The antibody Fv covered a largely hydrophobic surface of the DUF2922 domain-containing protein from Moorella thermoacetica, made up of a helix, neighboring strands and loops, and bordered by charged side chains. All structures and binding effects described here were computed and would need testing in the laboratory.

Target sequence: MPTKRLELIFQNAAGRRTTLVIQEPRENLTEADVRAAMDLILARNIFTSPGGDLTAITGARIVTRDVTDIIAS

Starting Fv: VH: EVQLVESGGGLVQPGGSLRLSCAASGFTFDSYEIHWVRQAPGKGLEWVGAIIPVVGLANYADSVKGRFTISADTSKNTAYLQMNSLRAEDTAVYYCARVADGDDHNAFSYWGQGTLVTVSS VL: DIQMTQSPSSLSASVGDRVTITCRASQVIDINLAWYQQKPGKAPKLLIYAADKLQSGVPSRFSGSGSGTDFTLTISSLQPEDFATYYCQQYSKGPRTFGQGTKVEIK

Here is the predicted structure of the unmutated complex.
């Protein structure tokens, strides 16, 4: 079965990217759901990074990993 | 009206596990993060962690990271605190809390009544 | 982490007294400071947010002041129902941290 993770990508105060990862996100997430969560993260100061507070949304994506064995072990 | 109700506290031995619930009502659950705050008997308040239920993202205080897991079930408007590898210093009343309505301010306007966890040999 | 230091740790006072409690942050937190009241066996109750804003339903004898690192909660005329423990909390940066508390007792 393919595995999935949700990556929430922010800019921090140092101008660098910081990614927060959710493993096996629920299937019915919409862009609105994800944007609302990211807006909360910026407004509530729940998370920080080595480069300081998170300051802006850069993006969000679902990363899917699918492995097909060509030679089964 | 906004209500938060904790449950699941009790007596547990060191090394044991316990799951607490925070049942929420009177607001749109996915619009707010839920915080956990604890208070050891006769001591002050300590932030434990928080969850953003809409995406299931949680963060934790260093004192509990790796041992506690916060989750949420949006269909039940409930957050959970799974506590594993419990220690005597985890003995506390556990509260859930929420910030003010909308974007007014970020202090904790709403608190549950708390549930007591006692970790004793 | 931002350390919050309250002073005093406890005090004894009579009904009608003016009570002043201070809170100092180890880093600048601007006005992101709350005060809570807690009575035995009860959850904390929000009194003041944004350093000086009174929460709805809180009596006007409570007031807050300060910005940056030094903050004060004042009770202008202590009432019998005000005997409690008071906590400051910063919400400027994670993790949110509380002062150790100030117990206000009847003299």
């Amino acid at each position: 079965m393919p595995t999935k993770r949700l990556e929430l990508i922010f800019q921090n105060a140092a101008g660098r990217r910081t990614t927060l990862v959710i493993q096996e996100p629920r299937e019915n997430l919409t862009e609105a759901d994800v944007r609302a969560a990211m807006d909360l993260i910026l407004a509530r100061n729940i998370f920080t990074s080595p480069g300081g507070d998170l300051t802006a949304i850069t993006g969000a994506r679902i990363v899917t990993r699918d492995v097909t064995d060509i030679i089964a072990s | 009206e906004v209500q938060l109700v904790e449950s699941g506290g009790g007596l547990v031995q060191p090394g044991g596990s316990l799951r607490l619930s925070c049942a929420a009502s009177g607001f749109t659950f996915d619009s707010y993060e839920i915080h956990w705050v604890r208070q050891a008997p006769g001591k002050g308040l300590e932030w434990v962690g928080a969850i953003i239920p809409v995406v299931g993202l949680a963060n934790y205080a260093d004192s509990v990271k790796g041992r506690f897991t916060i989750s949420a079930d949006t269909s039940k408007n409930t957050a959970y605190l799974q506590m594993n590898s419990l220690r005597a210093e985890d003995t506390a009343v556990y509260y859930c809390a929420r910030v003010a309505d909308g974007d007014d301010h970020n202090a904790f306007s709403y608190w549950g009544q708390g549930t007591l966890v006692t970790v004793s040999s | 982490d931002i350390q919050m230091t309250q002073s005093p740790s406890s005090l004894s006072a009579s009904v009608g007294d003016r009570v002043t409690i201070t809170c100092r942050a180890s880093q600048v937190i601007d006005i992101n400071l709350a005060w809570y009241q807690q009575k035995p066996g009860k959850a904390p109750k929000l009194l003041i947010y944004a350093a000086d804003k009174l929460q709805s339903g809180v009596p006007s004898r409570f007031s807050g002041s300060g910005s940056g690192t030094d903050f004060t909660l004042t009770i202008s005329s202590l009432q019998p129902e005000d005997f409690a423990t008071y906590y400051c909390q910063q919400y400027s940066k994670g993790p949110r941290t509380f002062g150790q508390g100030t117990k206000v007792e009847i003299k």

Numbering is sequential along each chain; H: and L: mark the heavy and light chains, and target residues have no prefix. Initially, CDR-H2 lay against A37, I41, I46 and F47, CDR-H1 and CDR-H3 converged on R44, and CDR-L3 met N45 and D53. Each candidate was built on and compared with the current lead, the best design up to that point.

## Candidate 1: H:Y32F

H:Y32F left computed binding essentially unchanged, and the starting design remained the lead. With or without its hydroxyl, this CDR-H1 ring only grazed L40 and R44. A salt bridge appeared between H:D103 and R44, without evident benefit.

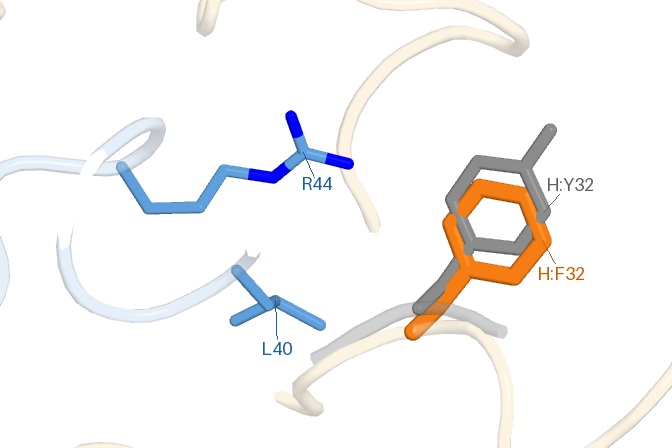
H:Y32F beside L40 and R44, with the old side chain gray, the new one orange and target residues blue. Dashes in these pictures mark polar contacts in a single prediction; a bond that most other predictions lack is treated as absent in the text.

## Candidate 2: H:V54A

H:V54A was predicted to weaken binding and was discarded. The CDR-H2 valine had rested against D33 and A37 on the helix, whereas alanine made only a backbone hydrogen bond to R26, which lost its salt bridge with H:D30. A methyl group was probably too small to cover the helix.

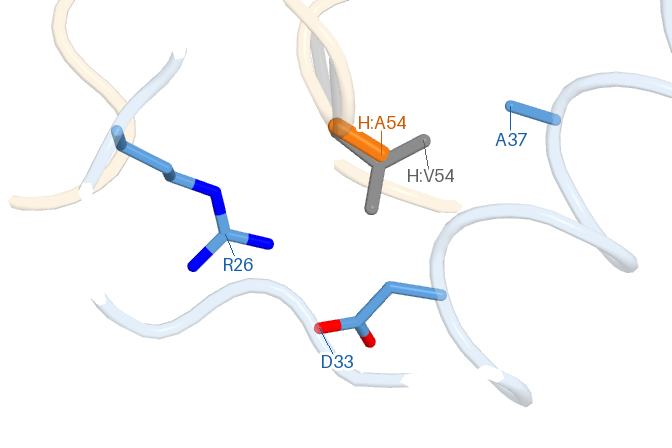
H:V54A with R26, D33 and A37.

## Candidate 3: H:S31V

With H:S31V the modelled interface deteriorated, so the lead was retained. Serine and valine alike scarcely reached L40 from CDR-H1, and the contacts offered no explanation.

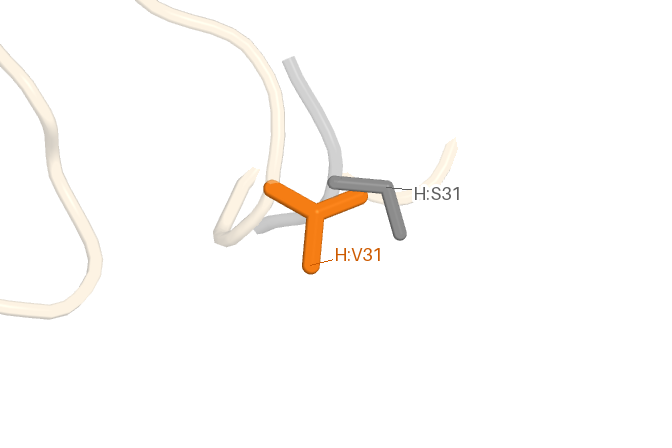
H:S31V, with no target residue near enough to draw.

## Candidate 4: L:G94A

L:G94A made the modelled interaction stronger and became the current lead. In CDR-L3, the glycine's main-chain hydrogen bond with the N45 backbone gave way to packing of alanine against I46 and F47. Burying a methyl group against these hydrophobic loop residues plausibly outweighed the lost bond.

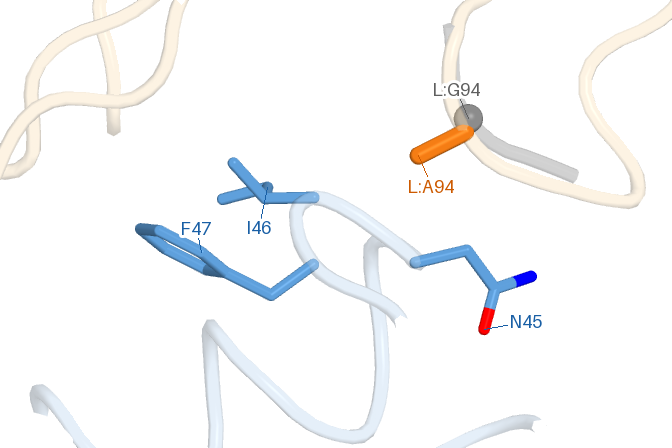
L:G94A with N45, I46 and F47.

## Candidate 5: H:V99T

Computed binding went down with H:V99T, which was not kept. The CDR-H3 valine had packed against R44, and the similarly shaped threonine hydrogen-bonded to it instead. Arginine has a long aliphatic stem, and nonpolar contact may have served better in this setting.

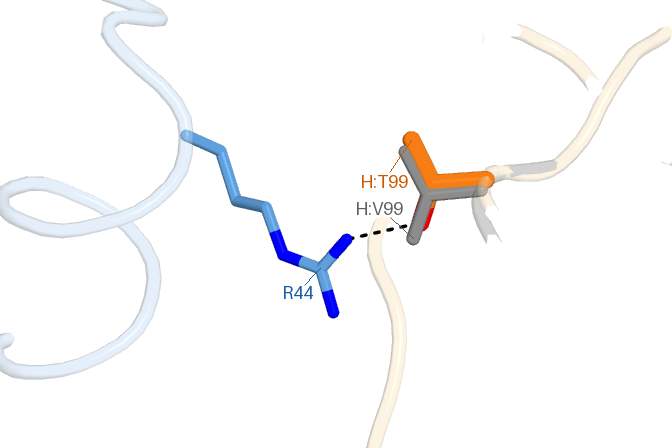
H:V99T beside R44.

## Candidate 6: H:E33Q

H:E33Q was computed to be strongly unfavorable and was dropped. Glutamine kept the CDR-H1 packing on R44 and I46 and added L40, but could not form the salt bridge to R44. H:N106 switched its backbone partner from A43 to R44, H:H105 gained a backbone hydrogen bond to R44, and packing was lost between H:V99 and R44 and between L:A94 and F47. Given this rearrangement, the penalty could not be assigned to charge alone.

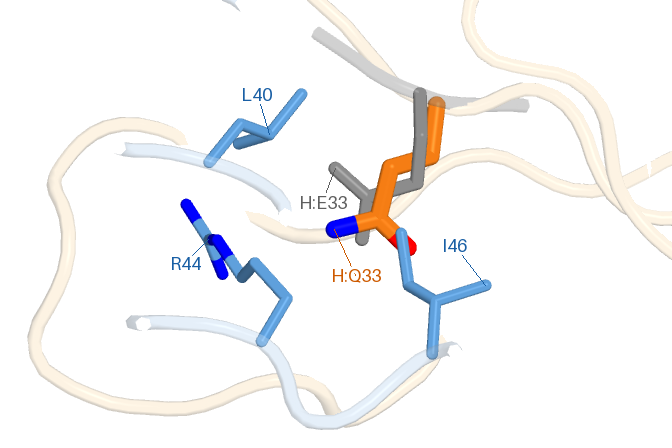
H:E33Q with L40, R44 and I46.

## Candidate 7: H:N59Y

The modelled interaction became much weaker with H:N59Y, leaving the lead in place. The CDR-H2 asparagine had hydrogen-bonded to the I46 backbone while lying against F47; tyrosine packed on both but lacked that bond. H:E33, H:I52 and H:L57 also lost packing on R44, I46 and L20, respectively, suggesting that the bulky ring disturbed its surroundings.

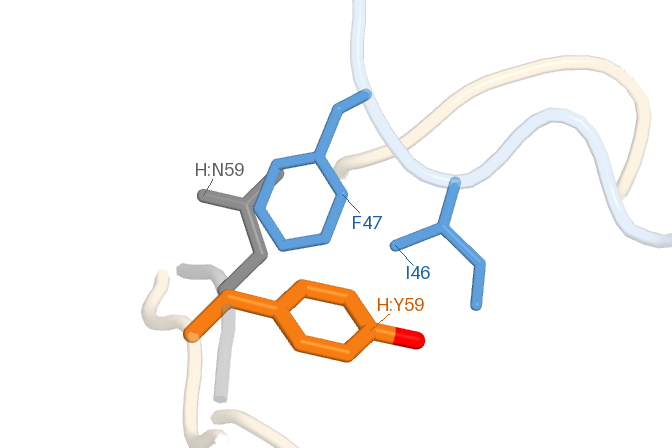
H:N59Y with I46 and F47.

## Candidate 8: H:Y32F

Repeated in the lead containing L:A94, H:Y32F had no appreciable predicted effect and was not adopted. The ring again only brushed L40 and R44, and the backbone hydrogen bond from H:G102 to R44 disappeared at no apparent cost.

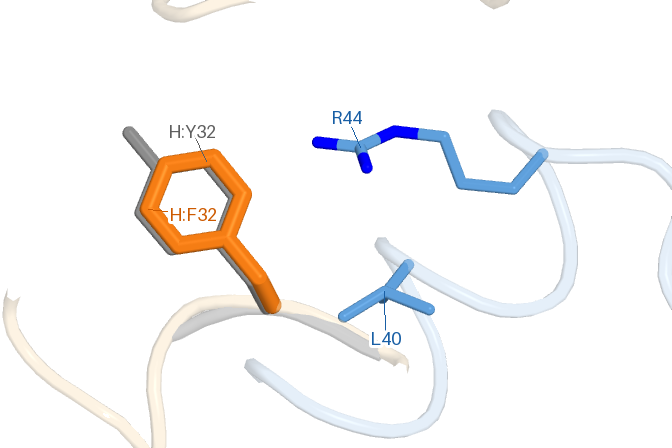
H:Y32F near L40 and R44.

## Candidate 9: H:G102S

H:G102S was computed to be neutral, and the lead stood. Glycine had bonded to R44 through its backbone, while serine made no persistent target contact. This CDR-H3 bond thus again seemed dispensable.

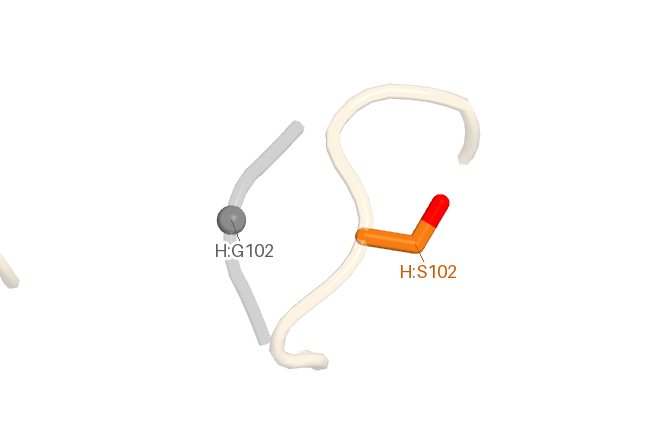
H:G102S, with the old binder superposed on the new pose and no target residue near enough to draw.

## Candidate 10: H:V55I + L:Y91W

Together, H:V55I + L:Y91W left the modelled interface about as good as before, and neither was retained. Isoleucine extended the valine's contacts with L6 and A37 to L29. Tryptophan formed a backbone hydrogen bond to N45, which tyrosine had only skimmed. L:K93 also packed against D53, and L:A94 bonded to the N45 backbone, yet the added contacts brought no net gain.

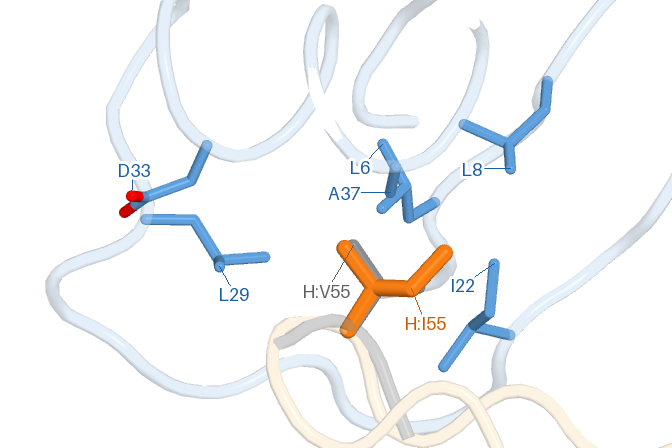
H:V55I among L6, L8, I22, L29, D33 and A37.

## Candidate 11: H:E33P + H:V99T

Computed binding held level with H:E33P + H:V99T, so the lead did not change. Proline packed on L40, R44 and I46 without a salt bridge, and threonine again traded packing on R44 for a hydrogen bond. The salt bridge was therefore not essential in this combination, although the contacts did not explain why the pair fared better than H:E33Q or H:V99T alone.

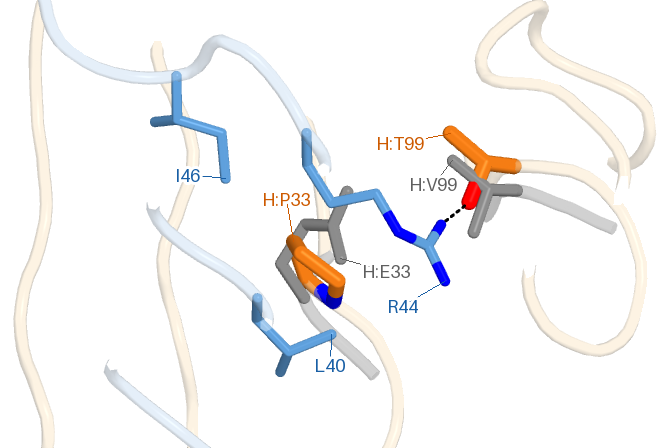
H:E33P + H:V99T with L40, R44 and I46.

## Candidate 12: H:S31T

H:S31T made no clear difference to predicted binding and was set aside. Threonine, like serine, had only marginal contact with L40. Its tolerance, unlike that of the similarly shaped valine, hinted that a hydroxyl suited this peripheral position.

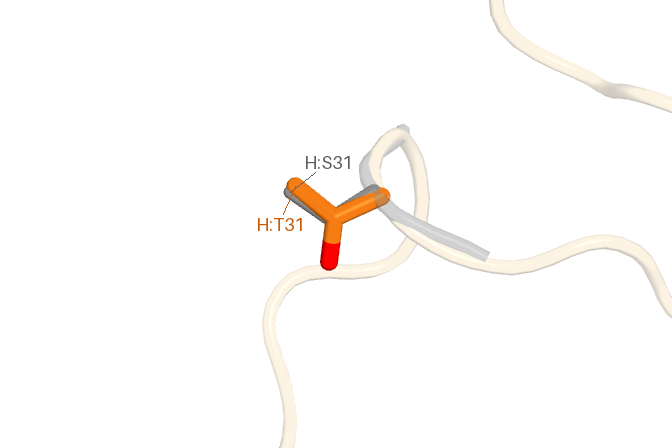
H:S31T, with no target residue within drawing range.

## Candidate 13: H:D30E + H:V54E

The pair H:D30E + H:V54E was predicted to weaken binding and was rejected. Lengthening H:D30 lost its salt bridge to R26. H:E54 took over that bridge and added a backbone hydrogen bond to R26, but left A37 and packed against the like-charged D33. Repulsion and reduced hydrophobic cover were plausible causes, though the substitutions were not tested separately.

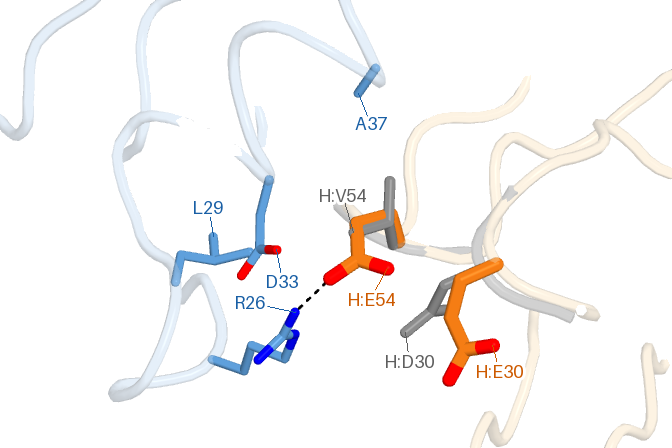
H:D30E + H:V54E with R26, L29, D33 and A37.

## Candidate 14: H:A58V + H:N106D

The modelled interface deteriorated sharply with H:A58V + H:N106D, and both were abandoned. Position H:58 stayed at the fringe of F47, while H:L57 gained contact with I41. At H:106, aspartate kept the packing on R44 and formed a salt bridge to it, but lost the hydrogen bond to the A43 backbone. A carboxylate cannot donate to a carbonyl as an amide can, which may have mattered, although H:A58V could also have contributed.

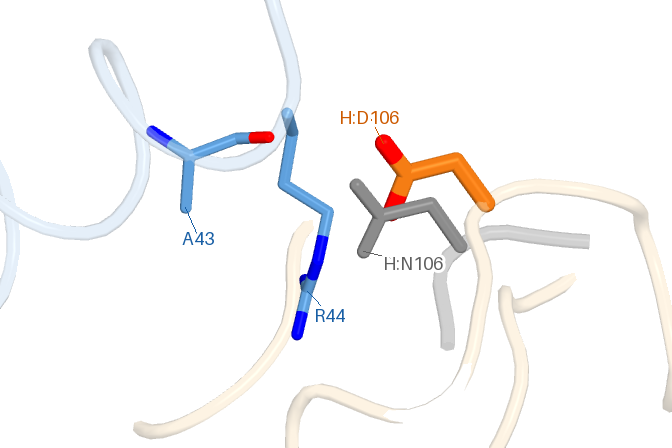
H:N106D with A43 and R44.

## Candidate 15: L:K93S

Computed binding went up with L:K93S, which joined L:G94A in the current lead. The CDR-L3 lysine's salt bridge to D53 became a hydrogen bond from serine. A short side chain may have engaged this aspartate at less cost than immobilizing a flexible lysine.

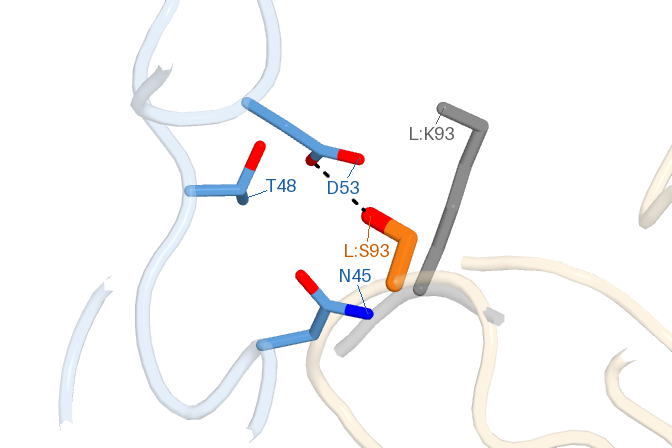
L:K93S with N45, T48 and D53.

## Candidate 16: H:V54I + L:S92K

H:V54I + L:S92K was predicted to strengthen binding, and both were carried forward. Isoleucine preserved the packing on D33 and A37 and also reached A36. Lysine kept the backbone hydrogen bond to N45 and restored a salt bridge to D53 from a new position. Either or both could have produced the gain.

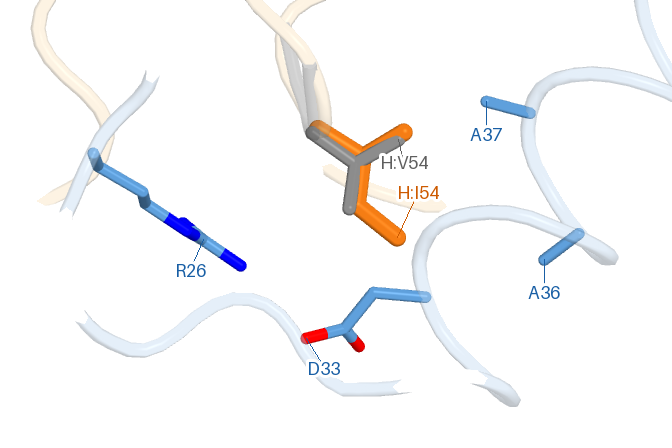
H:V54I with R26, D33, A36 and A37.

## The resulting design

The best design carried H:V54I + L:S92K + L:K93S + L:G94A. Its computed binding was far stronger than that of the starting Fv, and its interface was predicted with confidence.

Final Fv: VH: EVQLVESGGGLVQPGGSLRLSCAASGFTFDSYEIHWVRQAPGKGLEWVGAIIPIVGLANYADSVKGRFTISADTSKNTAYLQMNSLRAEDTAVYYCARVADGDDHNAFSYWGQGTLVTVSS VL: DIQMTQSPSSLSASVGDRVTITCRASQVIDINLAWYQQKPGKAPKLLIYAADKLQSGVPSRFSGSGSGTDFTLTISSLQPEDFATYYCQQYKSAPRTFGQGTKVEIK

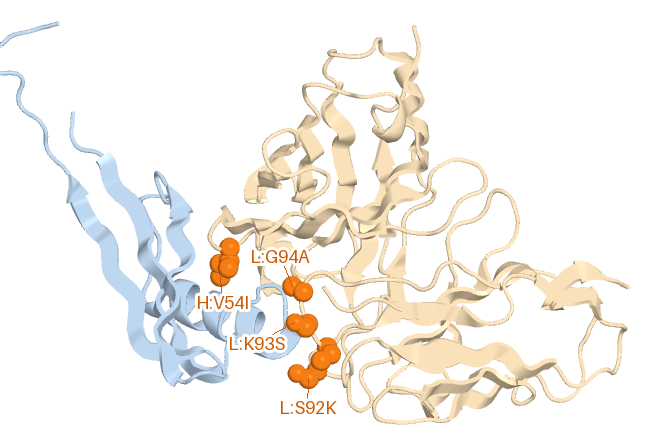
The final complex, with the target pale blue, the binder pale orange and the side chains changed from the start as orange spheres.

The predictions favored aliphatic side chains at H:52, H:54, H:55 and H:57, covering the helix, adjacent strands and F47, with isoleucine or valine at H:54. On the I46–F47 loop, they favored alanine at L:94 and a compact hydrogen-bonding asparagine at H:59. D53 was best served by serine at L:93, accompanied in the final design by lysine at L:92. Around R44, the lead retained glutamate at H:33, valine at H:99 and an amide at H:106 that could bond to the A43 backbone, although proline at H:33 with threonine at H:99 was tolerated.

The predictions argued against a very small side chain at H:54, a bulky ring at H:59, glutamine at H:33, valine at H:31 and threonine alone at H:99. Acids at H:54 and H:106 also warranted caution: each appeared only in a pair, but computed binding fell despite the new salt bridge.